A binder to this site on ApaG, a Co2+/Mg2+ efflux protein from Myroides, faces a mixed surface: β-strands on which hydrophobic side chains lie among acidic and basic ones. Covering the hydrophobic groups releases water, but each polar group buried with them needs a new partner. All structures here are computed models, and every outcome is predicted from them rather than measured.

Target sequence: MITKVTKGVKISVKTNYEGSFYRKNKLSYAFTYEITIENNSDRMIQIDSRFWKIFDVSKGYEYIEGDGIVGKQPILLPNDVHSYQSGCVLSSAMGSMEGNYLVEDLIDKEQFKVVIPRFQLIAPFSMN

Starting nanobody: EVQLVESGGGLVQPGGSLRLSCAASGFTSPPDFMSWVRQAPGKGLEWVATIGVDGDNKDYVDSVKGRFTISRDNAKKSLYLQMNSLRAEDTAVYYCAANYFDDESSSLANDYRGQGTLVTVSS

Predicted structure:
Amino acid sequence: MITKVTKGVKISVKTNYEGSFYRKNKLSYAFTYEITIENNSDRMIQIDSRFWKIFDVSKGYEYIEGDGIVGKQPILLPNDVHSYQSGCVLSSAMGSMEGNYLVEDLIDKEQFKVVIPRFQLIAPFSMN
Amino acid sequence: EVQLVESGGGLVQPGGSLRLSCAASGFTSPPDFMSWVRQAPGKGLEWVATIGVDGDNKDYVDSVKGRFTISRDNAKKSLYLQMNSLRAEDTAVYYCAANYFDDESSSLANDYRGQGTLVTVSS
Repeated sequence: MITKVTKGVKISVKTNYEGSFYRKNKLSYAFTYEITIENNSDRMIQIDSRFWKIFDVSKGYEYIEGDGIVGKQPILLPNDVHSYQSGCVLSSAMGSMEGNYLVEDLIDKEQFKVVIPRFQLIAPFSMN
Repeated sequence: EVQLVESGGGLVQPGGSLRLSCAASGFTSPPDFMSWVRQAPGKGLEWVATIGVDGDNKDYVDSVKGRFTISRDNAKKSLYLQMNSLRAEDTAVYYCAANYFDDESSSLANDYRGQGTLVTVSS
């Protein structure tokens, strides 16, 4: 589990390998991740959008940007915790992800980025 | 509303068999792939098996190869796991998962998971 704190907002990441399969005659590797967002600040915040940098050993880098997380823009009061799961499909058994959330303080309306720490996507069989 | 509901768990003796089912509802098209993952007491999630939309692509964690068989029926919107030669280490909550590819990226468009069904393998 990888953890990073930005301005009192704690991001924790757990990953799981979910097997491989062929997609259009190419072997693809599925990974899921669970993100836990803890608001340990004294501010009311909202998660507005996400940015991802995905590394695939066979393809290089891919960048993803989108509103919200899993179709939601959760609001977190002080000490609230929000968790969600999503996933990534790579063309290789190895890669990584990192990024940030764009977060809004709902009182002063200022936005800031919360870091998503870099985490590895590695199939168990490739670690030996 | 999308729902995945697992069933078929229970208490079984070592060497026994169980068949897990996962009923999927609210989907407009068959998921691109579906999986079984499990969580033993006090442990993290472990991937068990995955099956592609056509039913031909199957993959298993080594510890269950030859004992477990994953299958799906797209007409019945159901996923199955036939578990034979069960062992104590197979004791876990088993979760059904369903996933869709995103046409434009490596990210999954959707990742759905049920609430799980408990399998206990004990004498």

Residues are numbered sequentially along each chain, without an antibody numbering scheme. At the start, the binder's Phe33 (CDR1), Trp47 (framework), and Thr50, Asn57 and Asp59 (CDR2) meet the target strand from Tyr17 to Tyr22, while CDR3 reaches across to target Glu62, Gly87 and Val89. Each design is made from, and compared with, the best one so far, called the template.

What happens when CDR3 receives L108D and A109F together? Binder Leu108 lies against target Gly87 and Val89 and shares a backbone hydrogen bond with Gly87, while Ala109 has no consistent contact.

Prediction: The design ranks far higher and becomes the template. The pose shifts, and Phe109 takes over the backbone bond to target Gly87, adds one to Ser86, and covers Ala30, Thr32 and Gly87 through Val89. Asp108 forms a salt bridge with target Arg50 and touches Ile64. The preceding loop backbone gains bonds to target Arg23 and Lys24, while binder Ser106 releases target Glu62. The ring plausibly fills the space over the glycine, though this design cannot separate the substitutions.

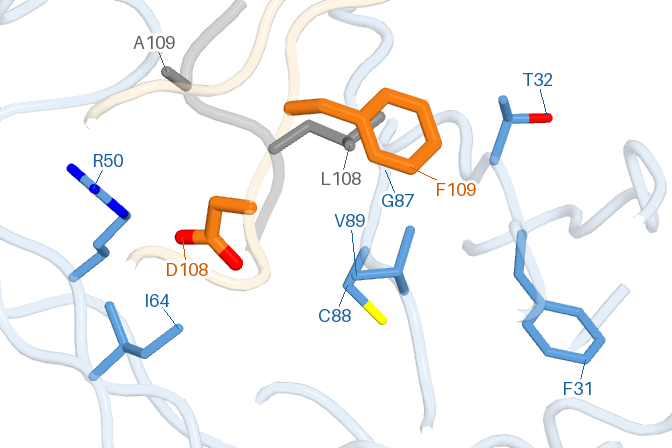
L108D and A109F near target Arg50, Gly87 and Val89, with old side chains gray, new ones orange and target residues blue. Each close-up shows one of several predicted models, with close polar atoms joined by dashes; the text goes by what most predictions agree on, which may be fewer bonds.

How does D108M fare? The template's Asp108 pairs with target Arg50 and rests against Ile64.

Prediction: It ranks far lower, and no reliable binding pose emerges. Methionine cannot form the salt bridge, but this result alone does not show whether charge or shape is responsible.

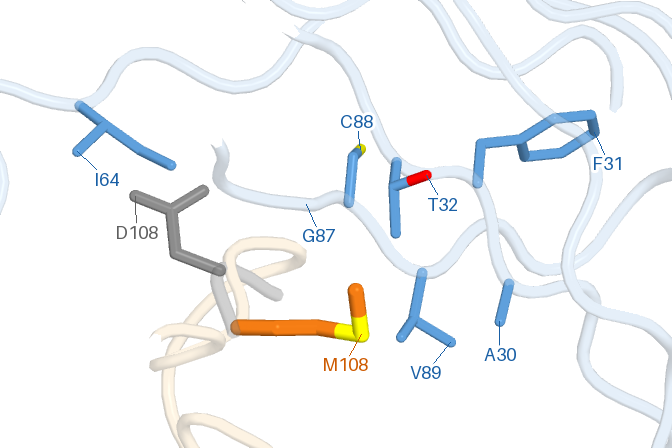
D108M near target Ile64, Cys88 and Val89.

What does S106Y do in CDR3? Binder Ser106 hydrogen-bonds to target Arg23 through its backbone.

Prediction: The substitution is predicted to be very damaging, leaving the binder's placement uncertain. Tyrosine has the same backbone groups, so the likelier problem is fitting a bulky ring into this part of the loop.

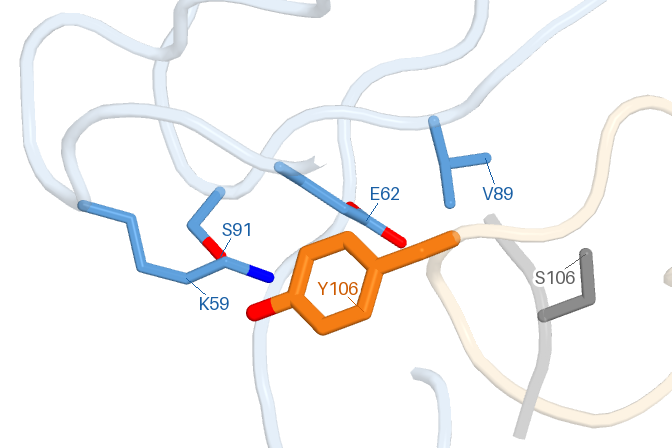
S106Y laid onto the template's pose, near target Glu62 and Val89.

What follows from F109T? The binder's Phe109 spans target Ala30, Thr32 and Gly87 through Val89, with backbone bonds to Ser86 and Gly87.

Prediction: This design ranks much lower and has no well-defined complex. A small, β-branched threonine probably cannot cover the surface that the ring does.

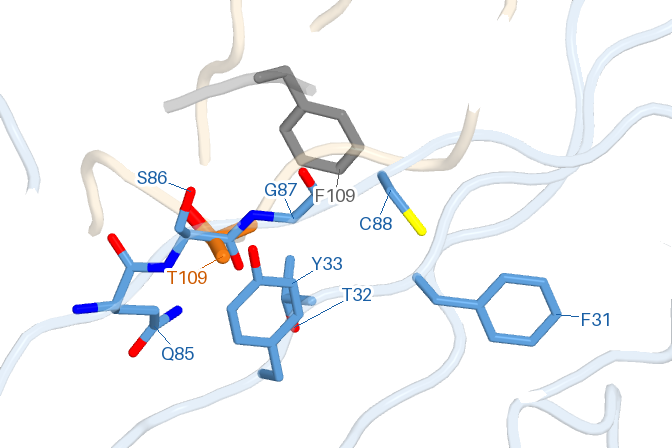
F109T on the template's pose, with target Thr32, Ser86 and Gly87.

And F109P? It replaces the same ring, whose backbone bonds to target Ser86 and Gly87, with a cyclic aliphatic residue.

Prediction: Proline also ranks far below the template, without a dependable pose. It lacks both the aromatic face and a backbone NH, so packing and strand pairing may suffer together.

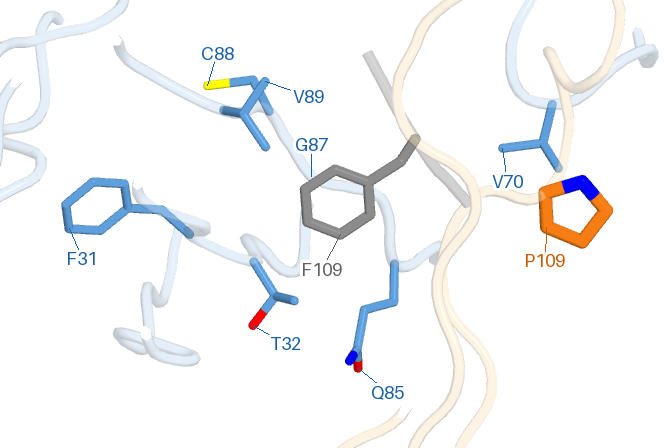
F109P on the template's pose, with target Gly87, Cys88 and Val89.

What is the effect of F101E, earlier in CDR3? Binder Phe101 nestles against target Phe21, Arg23 and Val89.

Prediction: The change is predicted to be severely damaging, and the binder finds no clear position. Glutamate might pair with the arginine, but its charge is probably a poor match for the hydrophobic neighbours.

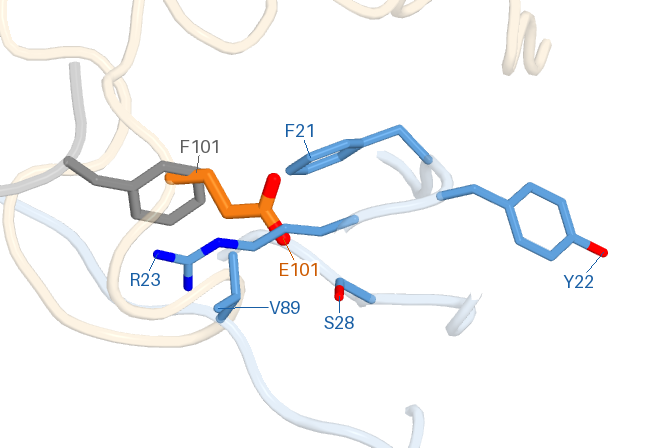
F101E overlaid on the template's pose, among target Phe21, Arg23 and Val89.

How does N99K compare? Binder Asn99, at the base of CDR3, only grazes target Glu18.

Prediction: It ranks higher and is carried forward. Lys99 forms a salt bridge with target Glu18, which also gains a hydrogen bond from binder Ser35. Giving this carboxylate partners appears to outweigh the contacts that binder Asp111 and Arg113 lose with target Thr32.

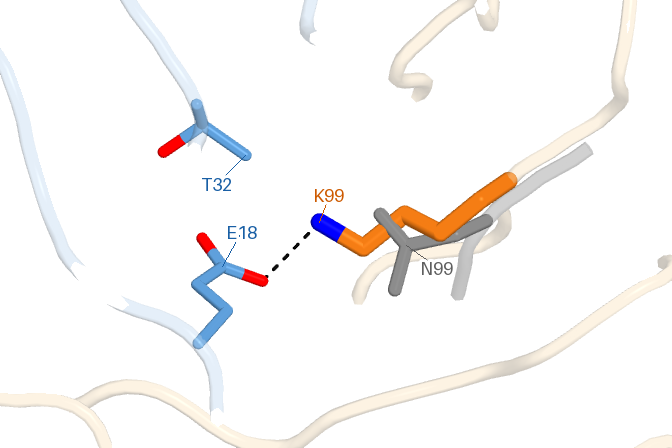
N99K beside target Glu18 and Thr32.

What does F109E do in this template? Binder Phe109 still covers target Thr32 and Gly87 through Val89, and keeps its backbone bonds.

Prediction: The design ranks far lower, with no trustworthy pose. Glutamate presumably gives up the ring's broad packing and brings a charge to an uncharged patch.

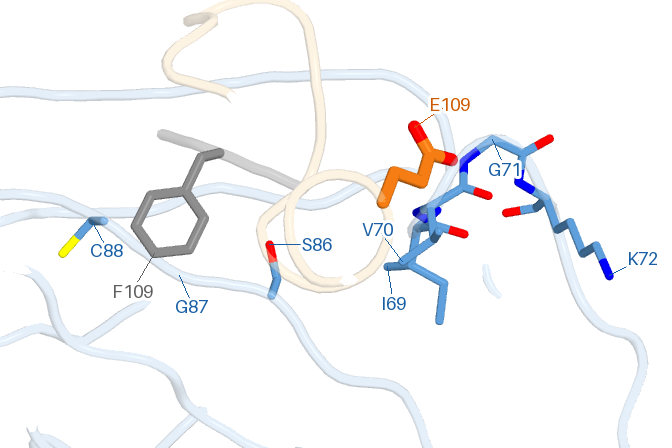
F109E placed on the template's pose, near target Val70, Ser86 and Gly87.

What comes of S107I in CDR3? Binder Ser107 hydrogen-bonds to target Glu62 and pairs backbone to backbone with Val89.

Prediction: Isoleucine is predicted to be advantageous, and it joins the template. It keeps the backbone bond and now packs against target Ile54, Glu62 and Val89. The added nonpolar contact seems worth more than serine's bond to the glutamate.

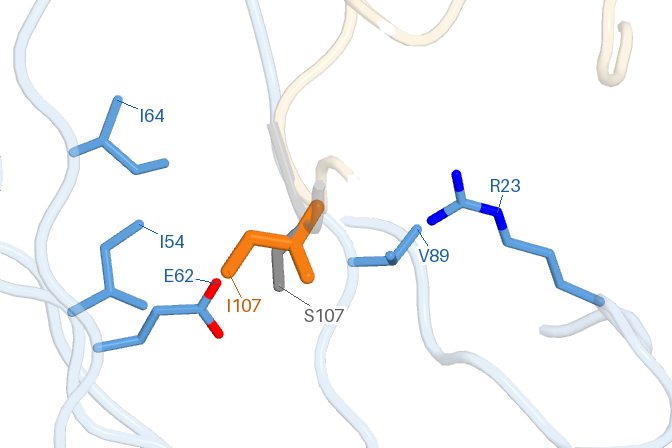
S107I among target Ile54, Glu62 and Val89.

Where does E104L rank? Binder Glu104, in the middle of CDR3, bonds through its backbone to target Arg23 and Lys24.

Prediction: It ranks far lower, and the complex is left unresolved. Backbone contacts alone do not explain this, although an acidic side chain may suit these basic neighbours or help shape the loop.

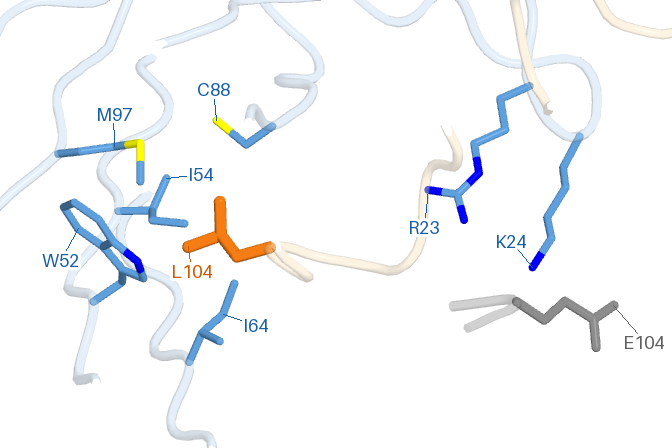
E104L set on the template's pose, with target Arg23, Lys24 and Ile54.

What about S105R, one position along? Binder Ser105 makes only glancing contact with target Arg23 and Lys24.

Prediction: This design ranks lower. Arg105 gains a salt bridge with target Glu62 and a bond to the Tyr63 backbone, and other contacts appear at target Tyr33 and Val70. However, binder Phe101 leaves target Phe21, and binder Asp103 and Glu104 lose their backbone bonds to target Arg23. The new ion pair may pull the loop away from more useful contacts.

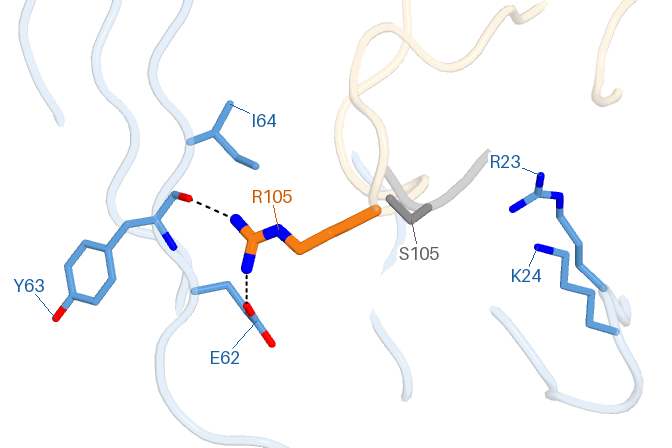
S105R with target Arg23, Glu62 and Tyr63.

What happens when F33Y is combined with F109I? Binder Phe33 touches target Phe21 and Ala30, while Phe109 lies over target Thr32 and Gly87 through Val89.

Prediction: Together they are predicted to be highly damaging. Tyr33 keeps the old contacts and adds target Val89. Ile109 retains the backbone bonds but packs only against target Gly87, and the loop trades bonds to target Arg23 and Lys24 for contacts with Val89. Reduced coverage at position 109 would fit the other variants there, but a cost from Tyr33 cannot be excluded.

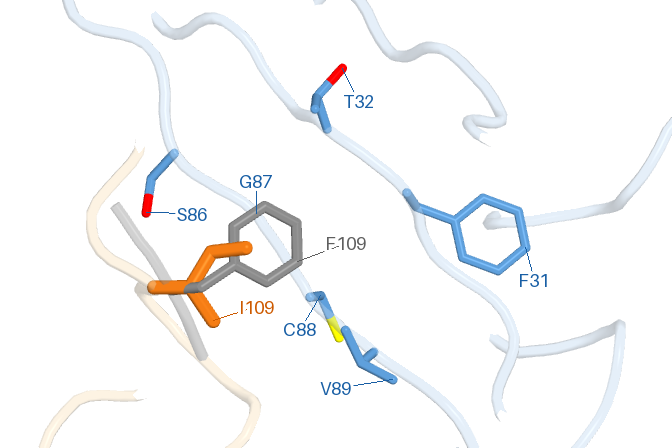
F109I near target Thr32, Gly87 and Val89.

How do T50N and D59T fare together in CDR2? Binder Thr50 hydrogen-bonds to the backbone of target Glu18, and binder Asp59 to the backbone and side chain of target Ser20.

Prediction: The pair ranks much lower and yields no convincing pose. Both replacements are polar, which suggests that reach and geometry matter along this strand. Either substitution, or both, could be responsible.

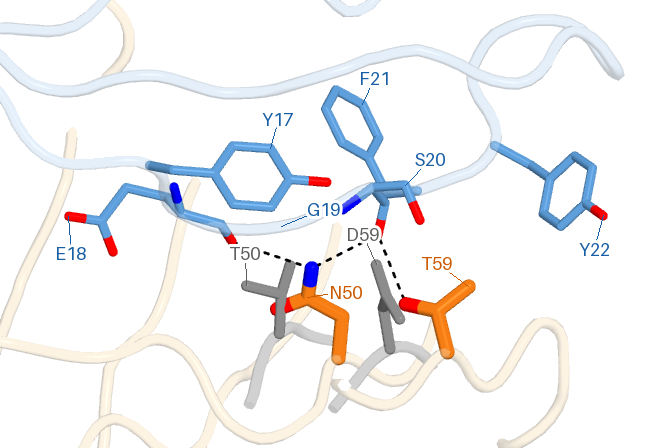
T50N and D59T along target Glu18, Gly19 and Ser20.

What results from S106Q with I107S? Binder Ser106 has a backbone bond to target Arg23, and Ile107 contacts target Ile54, Glu62 and Val89.

Prediction: The design ranks below the template. Gln106 keeps the backbone bond, though binder Asp103 loses its own to target Arg23. Ser107 bonds to target Glu62 again and stays paired with Val89, but no longer reaches Ile54. Since serine already ranked below isoleucine here, the reversal may be enough to explain the drop.

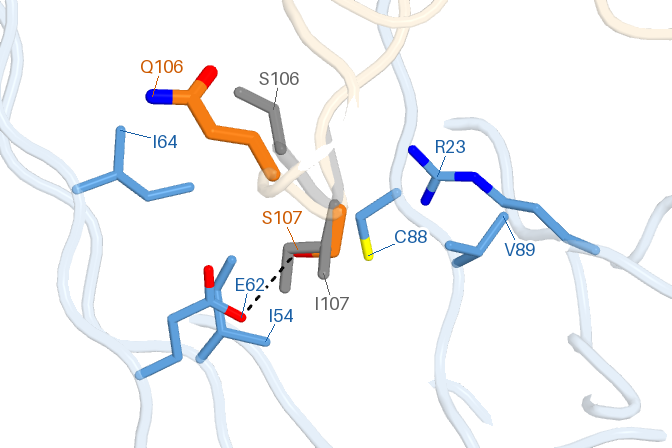
S106Q and I107S with target Arg23, Ile54, Glu62 and Val89.

How does the design respond to F101G? The binder's ring sits against target Phe21, Arg23 and Val89.

Prediction: Glycine is predicted to be very damaging, with no settled binding mode. As with glutamate, the missing ring is the likely cause, and extra loop flexibility may add to it.

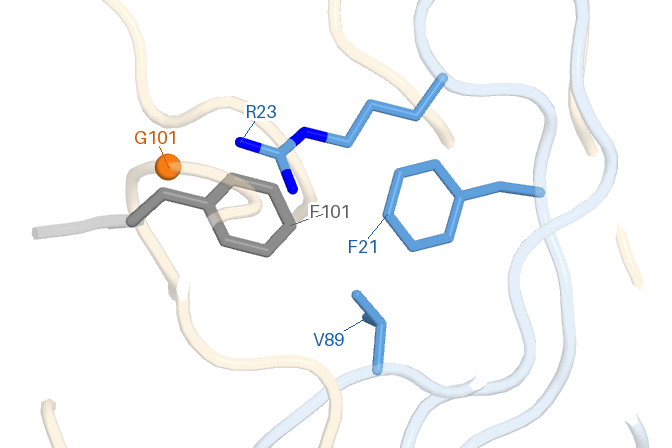
F101G mapped onto the template's pose, beside target Phe21, Arg23 and Val89.

What does D108L do? It returns the starting residue to a position where binder Asp108 pairs with target Arg50 and touches Ile64.

Prediction: The substitution is predicted to be tolerated, ranking about level, and the template keeps Asp108. Leu108 lies against target Ile64 and Cys88, and binder Ser105 also reaches Ile64, perhaps offsetting the lost salt bridge and several lost backbone bonds to target Arg23 and Lys24. The charge therefore looks dispensable, which points to A109F as the main source of the first design's gain. The contacts do not explain why methionine fares so much worse in the earlier template.

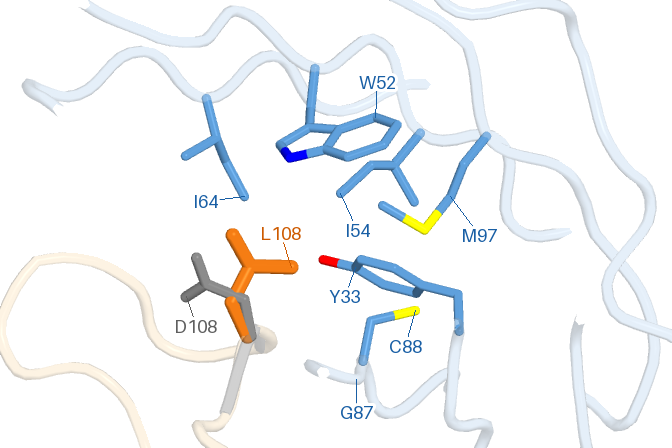
D108L near target Ile54, Ile64 and Cys88.

The best design overall carries N99K, S107I, L108D and A109F. It ranks far higher than the start, and its interface is modelled with confidence.

Final sequence: EVQLVESGGGLVQPGGSLRLSCAASGFTSPPDFMSWVRQAPGKGLEWVATIGVDGDNKDYVDSVKGRFTISRDNAKKSLYLQMNSLRAEDTAVYYCAAKYFDDESSIDFNDYRGQGTLVTVSS

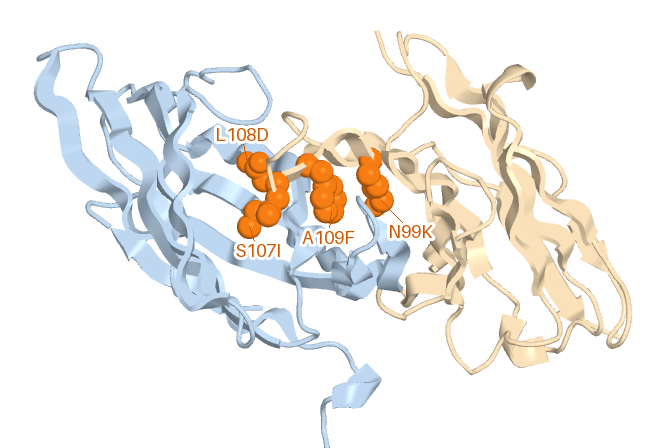
The final complex, with the target pale blue, the binder pale orange and side chains that differ from the start as orange spheres.

For this target, the predictions favor phenylalanine at binder positions 101 and 109, the first against target Phe21, Arg23 and Val89, the second over target Thr32 and Gly87 through Val89. They also favor a hydrophobic isoleucine at 107 that reaches target Ile54, and a lysine at 99 to pair with target Glu18. Backbone bonds from binder 107 and 109 hold CDR3 along one target strand, while binder Trp47, Thr50, Asn57 and Asp59 bond to the backbone of another. Position 108 accepts aspartate or leucine.

The predictions argue against replacing either CDR3 ring with a smaller or acidic residue, changing Thr50 and Asp59 together, or placing leucine at 104, arginine at 105, tyrosine at 106 or methionine at 108. A new salt bridge appears most useful when the surrounding packing and backbone bonds stay in place.